# Substitutions in a minibinder directed at a DUF3168 domain-containing protein

The target is a DUF3168 domain-containing protein.

Target sequence: MNASEIIYQTLSQIVDGKAYPLFVPESDSLSVPYLVYTPVSSVPVQTLDGISGDEWVRVQIDIYHSDYDVLLSLYNQAISALQNKISLKVFGTSNQSVDDGLYRMMFECEFWSKNQILPTAP

Starting binder sequence: SKKWKPADDDLVANFLKSKEFKNAVKKAEKLLGVKLKDKKVMQASEADDGTLFLILRFKAAKPKDPKYPYARLILELENGKIVKAAVMPVDKNQ

Predicted structure:
């Protein structure tokens, strides 16, 4: 599976199928919960010669909700779902903010995939 | 889906002494163009099917880019064999 498929299959149920690559469609931007996943390409990763089945990829995950306690619950469910499905590294303390009247929880994770996250048209 | 738990310490220690691990470090050094030292196990996880997942951080000797004084080696093992391996330069906070 590619990285986009891994994230969607792992996380879509916790956001009622509203997991979007790169950005939320404008029509859905107030329809919570939803999450957005974005590849991070700023870090050079190299696969070892002769020992490669997959690429190691890094992805930013943003979860949105209008209720802060629900957002924290969704974040914990997302971390648990990812840890139960794939070998991964979750980075640091999550960043929290308010974006256009919605609470936002951001975190990054790294994991094995067949390739980088590629945007898939919904 | 796989269920993950902390890896057995003796299993990890034995792998870190193995020729297979030492060869992987040499390949990582060649790819990065630097010597790696002072390894630290950052994560060691074992799946219910026996798959082992390791993240190691090394100090890079004489790093080519001073923004990245460390390197991270990411390994996945099946039946004691490395099946996935990647290396990346990292800063102190990663």
């Amino acid at each position: 599976m590619n990285a986009s498929e891994i994230i969607y299959q792992t996380l879509s149920q916790i956001v009622d199928g509203k997991a979007y690559p790169l950005f939320v469609p404008e029509s859905d931007s107030l329809s919570v919960p939803y999450l957005v996943y974005t590849p991070v390409s700023s870090v050079p990763v190299q696969t070892l010669d002769g020992i490669s089945g997959d690429e190691w990829v890094r992805v930013q995950i943003d979860i949105y909700h209008s209720d802060y306690d629900v957002l924290l619950s969704l974040y914990n469910q997302a971390i648990s779902a990812l840890q139960n499905k794939i070998s991964l590294k979750v980075f640091g303390t999550s960043n929290q903010s308010v974006d256009d009247g919605l609470y936002r929880m951001m975190f990054e994770c790294e994991f094995w995939s067949k390739n980088q996250i590629l945007p898939t048209a919904p | 889906s796989k269920k993950w738990k902390p890896a057995d310490d003796d299993l990890v220690a034995n792998f870190l002494k193995s020729k297979e691990f030492k060869n992987a470090v040499k390949k990582a050094e060649k790819l990065l163009g630097v010597k790696l030292k002072d390894k630290k196990v950052m994560q060691a996880s074992e799946a219910d099917d026996g798959t082992l997942f390791l993240i190691l951080r090394f100090k890079a000797a004489k790093p080519k880019d001073p923004k990245y004084p460390y390197a991270r080696l990411i390994l996945e093992l099946e039946n004691g064999k490395i099946v996935k391996a990647a290396v990346m330069p990292v800063d102190k906070n990663q």

All structures and effects described here come from computation, and none has been measured experimentally.

## Step 1. Binder positions 55, 72 and 84

Ile55→Tyr, Arg72→Lys and Lys84→Tyr give a much lower predicted affinity than the starting design, which remains the reference until a variant surpasses it. Originally, Ile55 rests against target Lys89, while Arg72 and Lys84 form salt bridges with target Glu110 and Asp54, respectively. The variant cannot be placed reliably, so the cause is uncertain, although tyrosine lacks the charge that pairs with target Asp54.

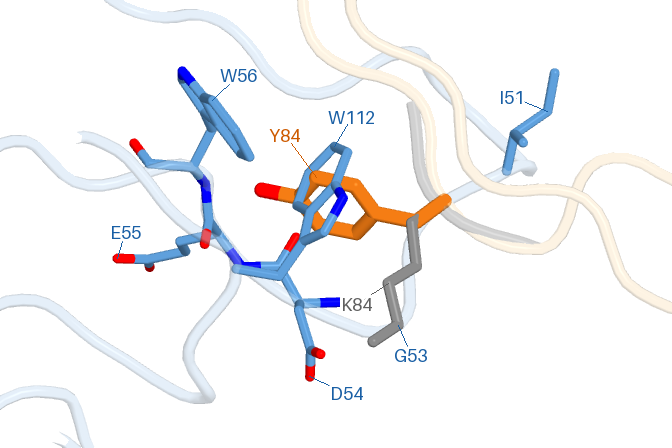
Lys84→Tyr is overlaid on the earlier pose, with the old side chain gray, the new one orange, and target residues including Asp54, Trp56 and Trp112 blue. In every panel, a dashed line is a polar contact in that particular model; only those that persist from model to model count as bonds in the text.

## Step 2. Binder positions 24, 43 and 87

Predicted binding is reduced by Ala24→Val, Gln43→Ala and Val87→Ala. The first two positions are peripheral. In strand 5, Ala87 keeps the backbone hydrogen bond to target Gln46 but loses valine's contact with target Leu48, plausibly leaving that hydrophobic side chain less covered.

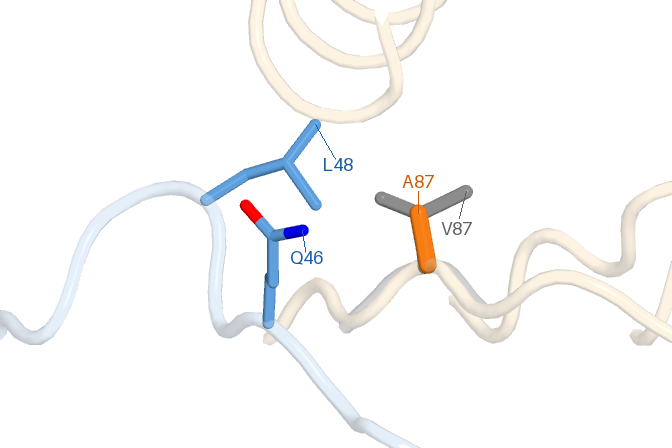
Val87→Ala is shown with target Gln46 and Leu48.

## Step 3. Binder positions 72 and 82

Arg72→Phe with Ile82→Gln is computed to be unfavorable. Phenylalanine still meets target Lys89 but gives up target Phe91 and the salt bridge to target Glu110. Gln82 exchanges nonpolar contact with target Ile51 for a hydrogen bond to target Asp49, apparently too little compensation.

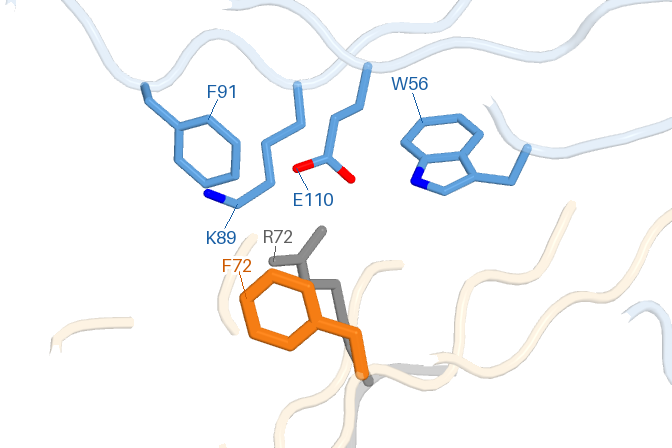
Arg72→Phe appears beside target Trp56, Lys89, Phe91 and Glu110.

## Step 4. Binder positions 27 and 28

Lys27→Ala and Ala28→Tyr are predicted to impair binding. Lys27, in helix 2, lies against target Leu48 and hydrogen-bonds to the backbone of target Asp49. Alanine does neither, and Tyr28 only grazes target Gln46. The binder shifts, perhaps because the helix loses its hold on this target loop.

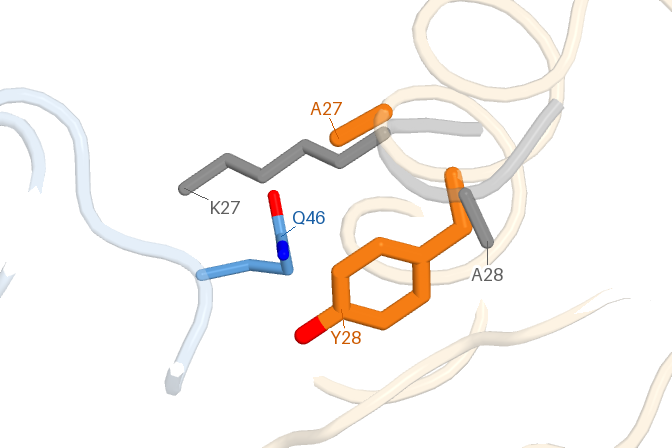
Lys27→Ala and Ala28→Tyr are shown with target Gln46, the old binder superposed on the new pose.

## Step 5. Binder positions 53, 73 and 75

With Phe53→Trp, Leu73→Phe and Leu75→Trp, predicted affinity is far lower. Phe53, in strand 3, contacts target Trp56, Ser87 and Leu88, whereas tryptophan meets target Leu88 and Trp112. Phe73 retains target Leu48, and Trp75 stays marginal. Binder Glu76 loses its hydrogen bond to target Trp112, suggesting that the added bulk disturbs neighboring contacts.

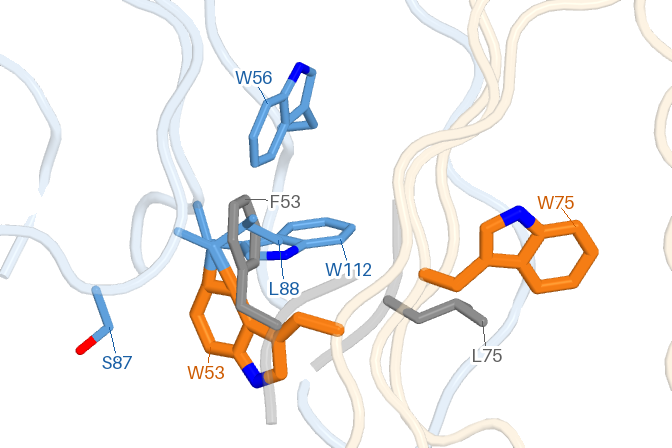
Phe53→Trp and Leu75→Trp are drawn with target Trp56, Ser87, Leu88 and Trp112.

## Step 6. Binder positions 2 and 74

Lys2→Glu and Ile74→Leu lower the predicted affinity. Position 2 hardly reaches the target in either form, and Leu74 touches target Trp56 and Trp112 as isoleucine does. Binder Lys27 loses contact with target Leu48, but new contacts appear elsewhere, leaving no clear explanation.

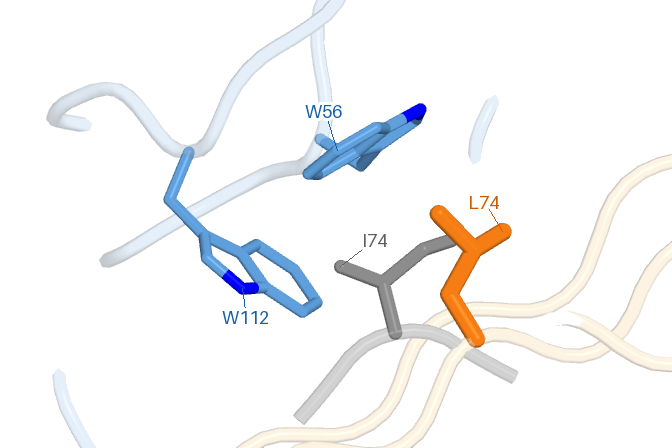
Ile74→Leu is shown with target Trp56 and Trp112.

## Step 7. Binder positions 27 and 32

The pair Lys27→Glu and Leu32→Asn is computed to be unfavorable. Neither new residue keeps a steady contact, and the binder shifts as in step 4. Glutamate cannot donate lysine's hydrogen bond and may be repelled by target Asp49, though its effect is not separable from that of Asn32.

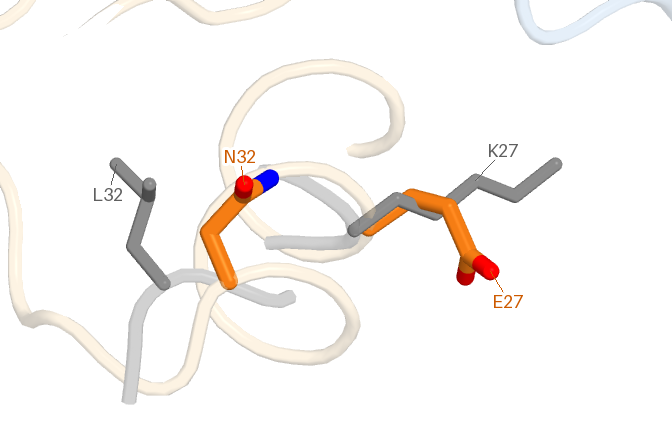
Lys27→Glu and Leu32→Asn are shown with the old binder superposed on the new pose and no target residue near enough to draw.

## Step 8. Binder positions 53 and 55

Predicted binding is greatly reduced by Phe53→Tyr and Ile55→Val. The original strand 3 residues together cover target Trp56 and the target loop from Ser87 to Lys89. An added hydroxyl and a shorter side chain might spoil this fit, but no dependable model of the complex emerges to test the idea.

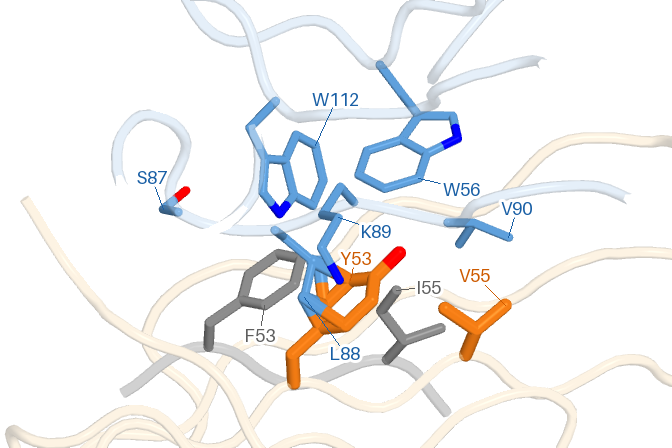
Phe53→Tyr and Ile55→Val appear with target residues including Trp56, Ser87, Leu88 and Lys89.

## Step 9. Binder positions 43 and 86

Gln43→Glu with Ala86→Trp is predicted to impair binding severely. Glu43 makes no lasting contact. Ala86 touches only target Trp112, while tryptophan also reaches target Gln46, Thr47, Glu55 and Trp56. More contact need not mean a better fit: the ring may crowd the target loop, where binder Lys27 loses its hydrogen bond.

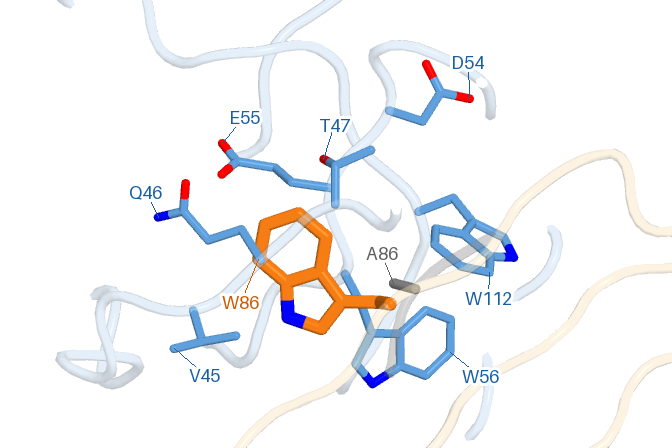
Ala86→Trp is drawn among target residues including Gln46, Thr47, Glu55, Trp56 and Trp112.

## Step 10. Binder positions 72 and 88

Arg72→Glu and Met88→Lys give a higher predicted affinity, and this variant becomes the reference. Arg72 pairs with target Glu110 but lies against the positive target Lys89. Glu72 instead forms a salt bridge with that lysine, while Lys88 takes over target Glu110 and preserves methionine's packing against target Val43 and Val45.

The new pairing probably outweighs the like charges it leaves close together: binder Lys88 near target Arg58 and Lys89, and binder Arg57 near target Lys89. Neither substitution is tested alone.

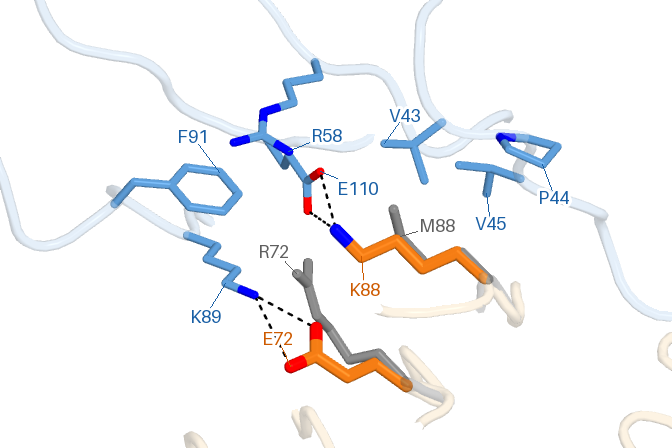
Arg72→Glu and Met88→Lys are shown with target residues including Val43, Val45, Arg58, Lys89 and Glu110.

## Step 11. Binder positions 83, 85 and 88

Against the new reference, Val83→Ile, Ala85→Met and Lys88→Arg are computed to be highly unfavorable. Arg88 keeps the salt bridge but loses target Val45, and Ile83 has no stable contact. The binder moves, and the backbone at position 85 bonds to target Gln46 instead of Leu48, suggesting that methionine does not fit in alanine's place.

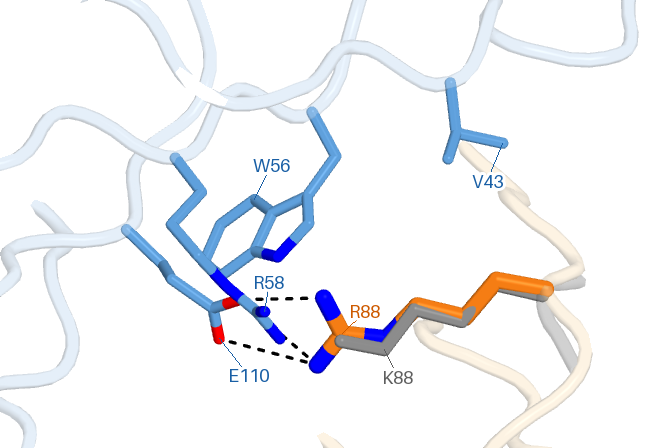
Lys88→Arg appears with target Val43, Trp56, Arg58 and Glu110, the old binder superposed on the new pose.

## Step 12. Binder positions 72, 74 and 86

Predicted affinity is much lower with Glu72→Ile, Ile74→Ala and Ala86→Met. In strand 4, Ile72 forfeits the salt bridge to target Lys89, and Ala74 no longer reaches target Trp112. Met86 spreads onto target Val45 and Trp56, which seemingly cannot replace the lost charge pair and packing.

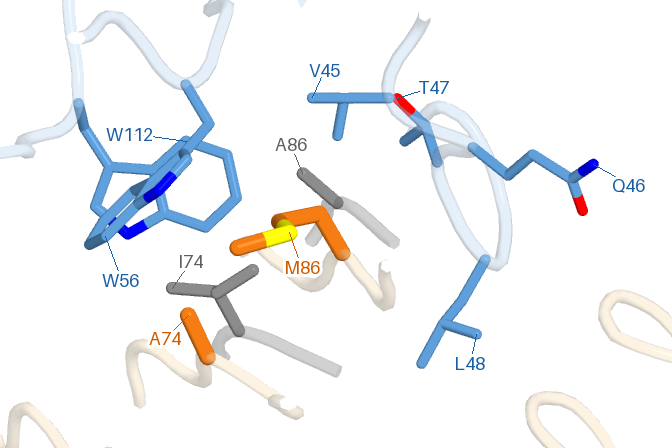
Ile74→Ala and Ala86→Met are drawn with target residues including Val45, Trp56 and Trp112.

## Step 13. Binder positions 27, 53 and 89

Lys27→His, Phe53→Thr and Pro89→Ile sharply reduce predicted binding. His27 stays against target Leu48 and Asp49 without the hydrogen bond, Thr53 loses target Trp56, and Ile89 loses target Pro44. The hydrogen bonds of binder Glu76 also disappear, so several losses may contribute.

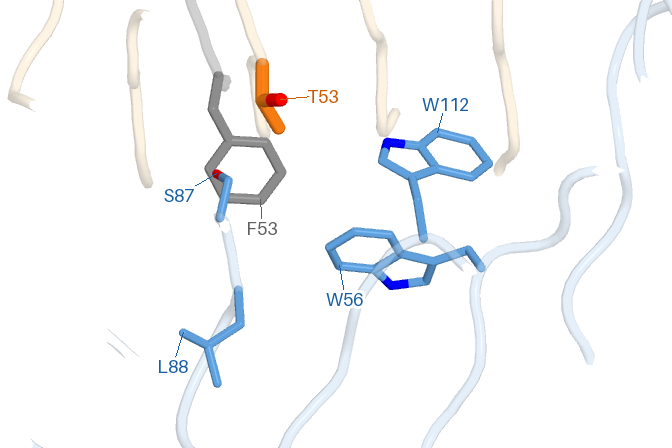
Phe53→Thr is shown with target Trp56, Ser87, Leu88 and Trp112.

## Step 14. Binder positions 77 and 85

After Leu77→Ile and Ala85→Gly, predicted binding is essentially unchanged, and the reference is kept. Position 77 has no persistent target contact. Gly85 gives up packing against target Leu48 and Ile51 but retains the backbone hydrogen bond to that leucine, so alanine's methyl group appears dispensable.

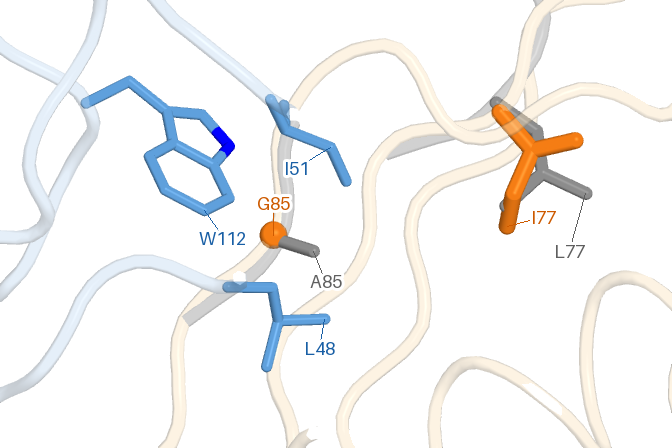
Leu77→Ile and Ala85→Gly appear with target Leu48, Ile51 and Trp112.

## Step 15. Binder positions 55 and 76

Ile55→Val and Glu76→Asn are predicted to impair binding greatly. Valine falls short of target Lys89. Asn76 still hydrogen-bonds to target Ser87 and Trp112 but lacks glutamate's charge and its packing against the ring. Side-chain reach may matter at either position.

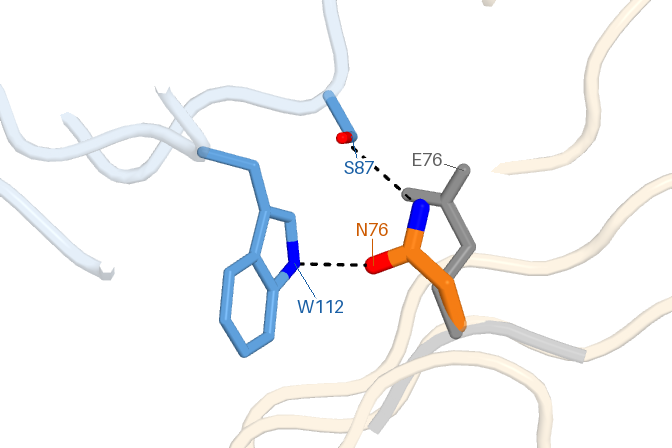
Glu76→Asn is drawn with target Ser87 and Trp112.

## Step 16. Binder positions 27, 76 and 83

Combining Lys27→Gln, Glu76→Arg and Val83→Ile makes predicted affinity far lower. Gln27 preserves lysine's contacts, and position 83 remains peripheral. Suspicion therefore falls on Arg76, whose side chain cannot accept hydrogen bonds as glutamate does and only brushes target Ser87 and Trp112.

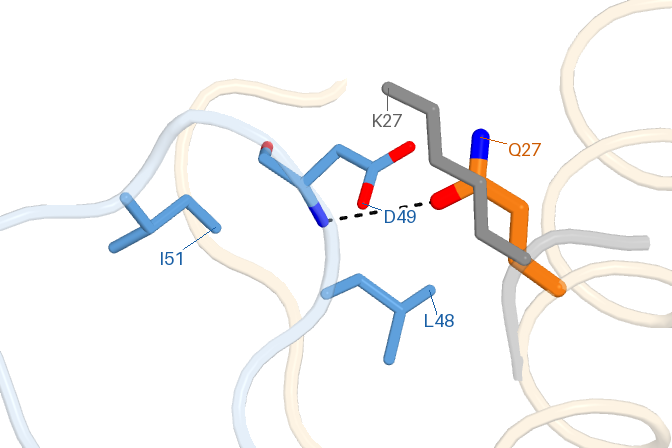
Lys27→Gln is shown with target Leu48, Asp49 and Ile51.

## Step 17. Binder positions 27 and 85

Lys27→Leu with Ala85→Gln is computed to be very unfavorable. Leu27 loses target Leu48 and Asp49, and the binder shifts so that the Gln85 backbone pairs with target Gln46. Either substitution could be responsible, since similar shifts accompany changes at position 27 in steps 4 and 7 and a larger residue 85 in step 11.

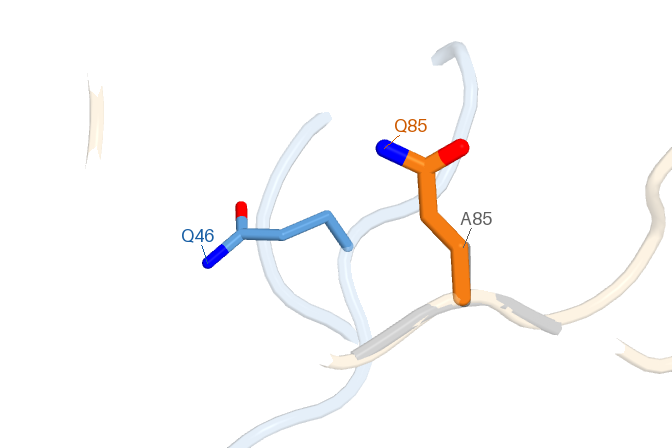
Ala85→Gln appears with target Gln46, the old binder superposed on the new pose.

## Step 18. Binder positions 4, 85 and 89

Predicted binding is improved by Trp4→Tyr, Ala85→Gly and Pro89→Lys, and all are carried forward. In strand 1, Tyr4 keeps tryptophan's packing against target Ile86 and Ser87 and adds a hydrogen bond to the serine. Gly85 retains its backbone bond, while binder Lys89 gives up target Pro44 and merely skims target Val43. Given the neutral result with glycine in step 14, tyrosine is a plausible source of the gain, but no variant isolates it.

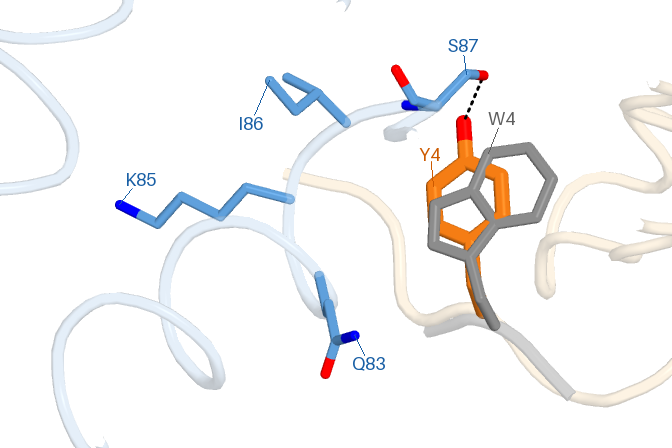
Trp4→Tyr is drawn with target Gln83, Lys85, Ile86 and Ser87.

## The final design and the target's preferences

The best design combines Trp4→Tyr, Arg72→Glu, Ala85→Gly, Met88→Lys and Pro89→Lys. Its interface is modelled with confidence, and its predicted affinity is much higher than that of the starting design.

Final binder sequence: SKKYKPADDDLVANFLKSKEFKNAVKKAEKLLGVKLKDKKVMQASEADDGTLFLILRFKAAKPKDPKYPYAELILELENGKIVKGAVKKVDKNQ

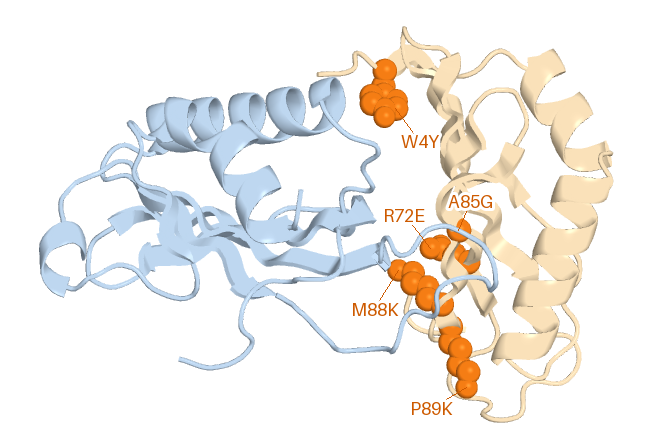
The final complex shows the target in pale blue and the binder in pale orange, with side chains that differ from the start as orange spheres.

The predictions favor a binder whose strand 5 pairs, through the backbone at positions 85 and 87, with target Leu48 and Gln46. Glycine or alanine suits position 85, and alanine position 86. Binder Leu31, Leu73 and Val87 supply nonpolar cover for target Leu48, while Lys27 donates a hydrogen bond to the backbone of target Asp49. Binder Phe53 and Ile74 pack against target Trp56, Ile55 against target Lys89, and Ile82 against target Ile51.

Among polar residues, the predictions favor binder Glu76 facing target Ser87 and Trp112, binder Tyr4 at the same serine, and binder Glu72, Lys84 and Lys88 opposite target Lys89, Asp54 and Glu110, respectively. They disfavor variants that enlarge binder positions 85 or 86, remove the hydrogen bond at 27, abandon a salt bridge without replacement, or alter 53, 55, 74 or 76 even conservatively, although each of these preferences is inferred from substitutions made in combination.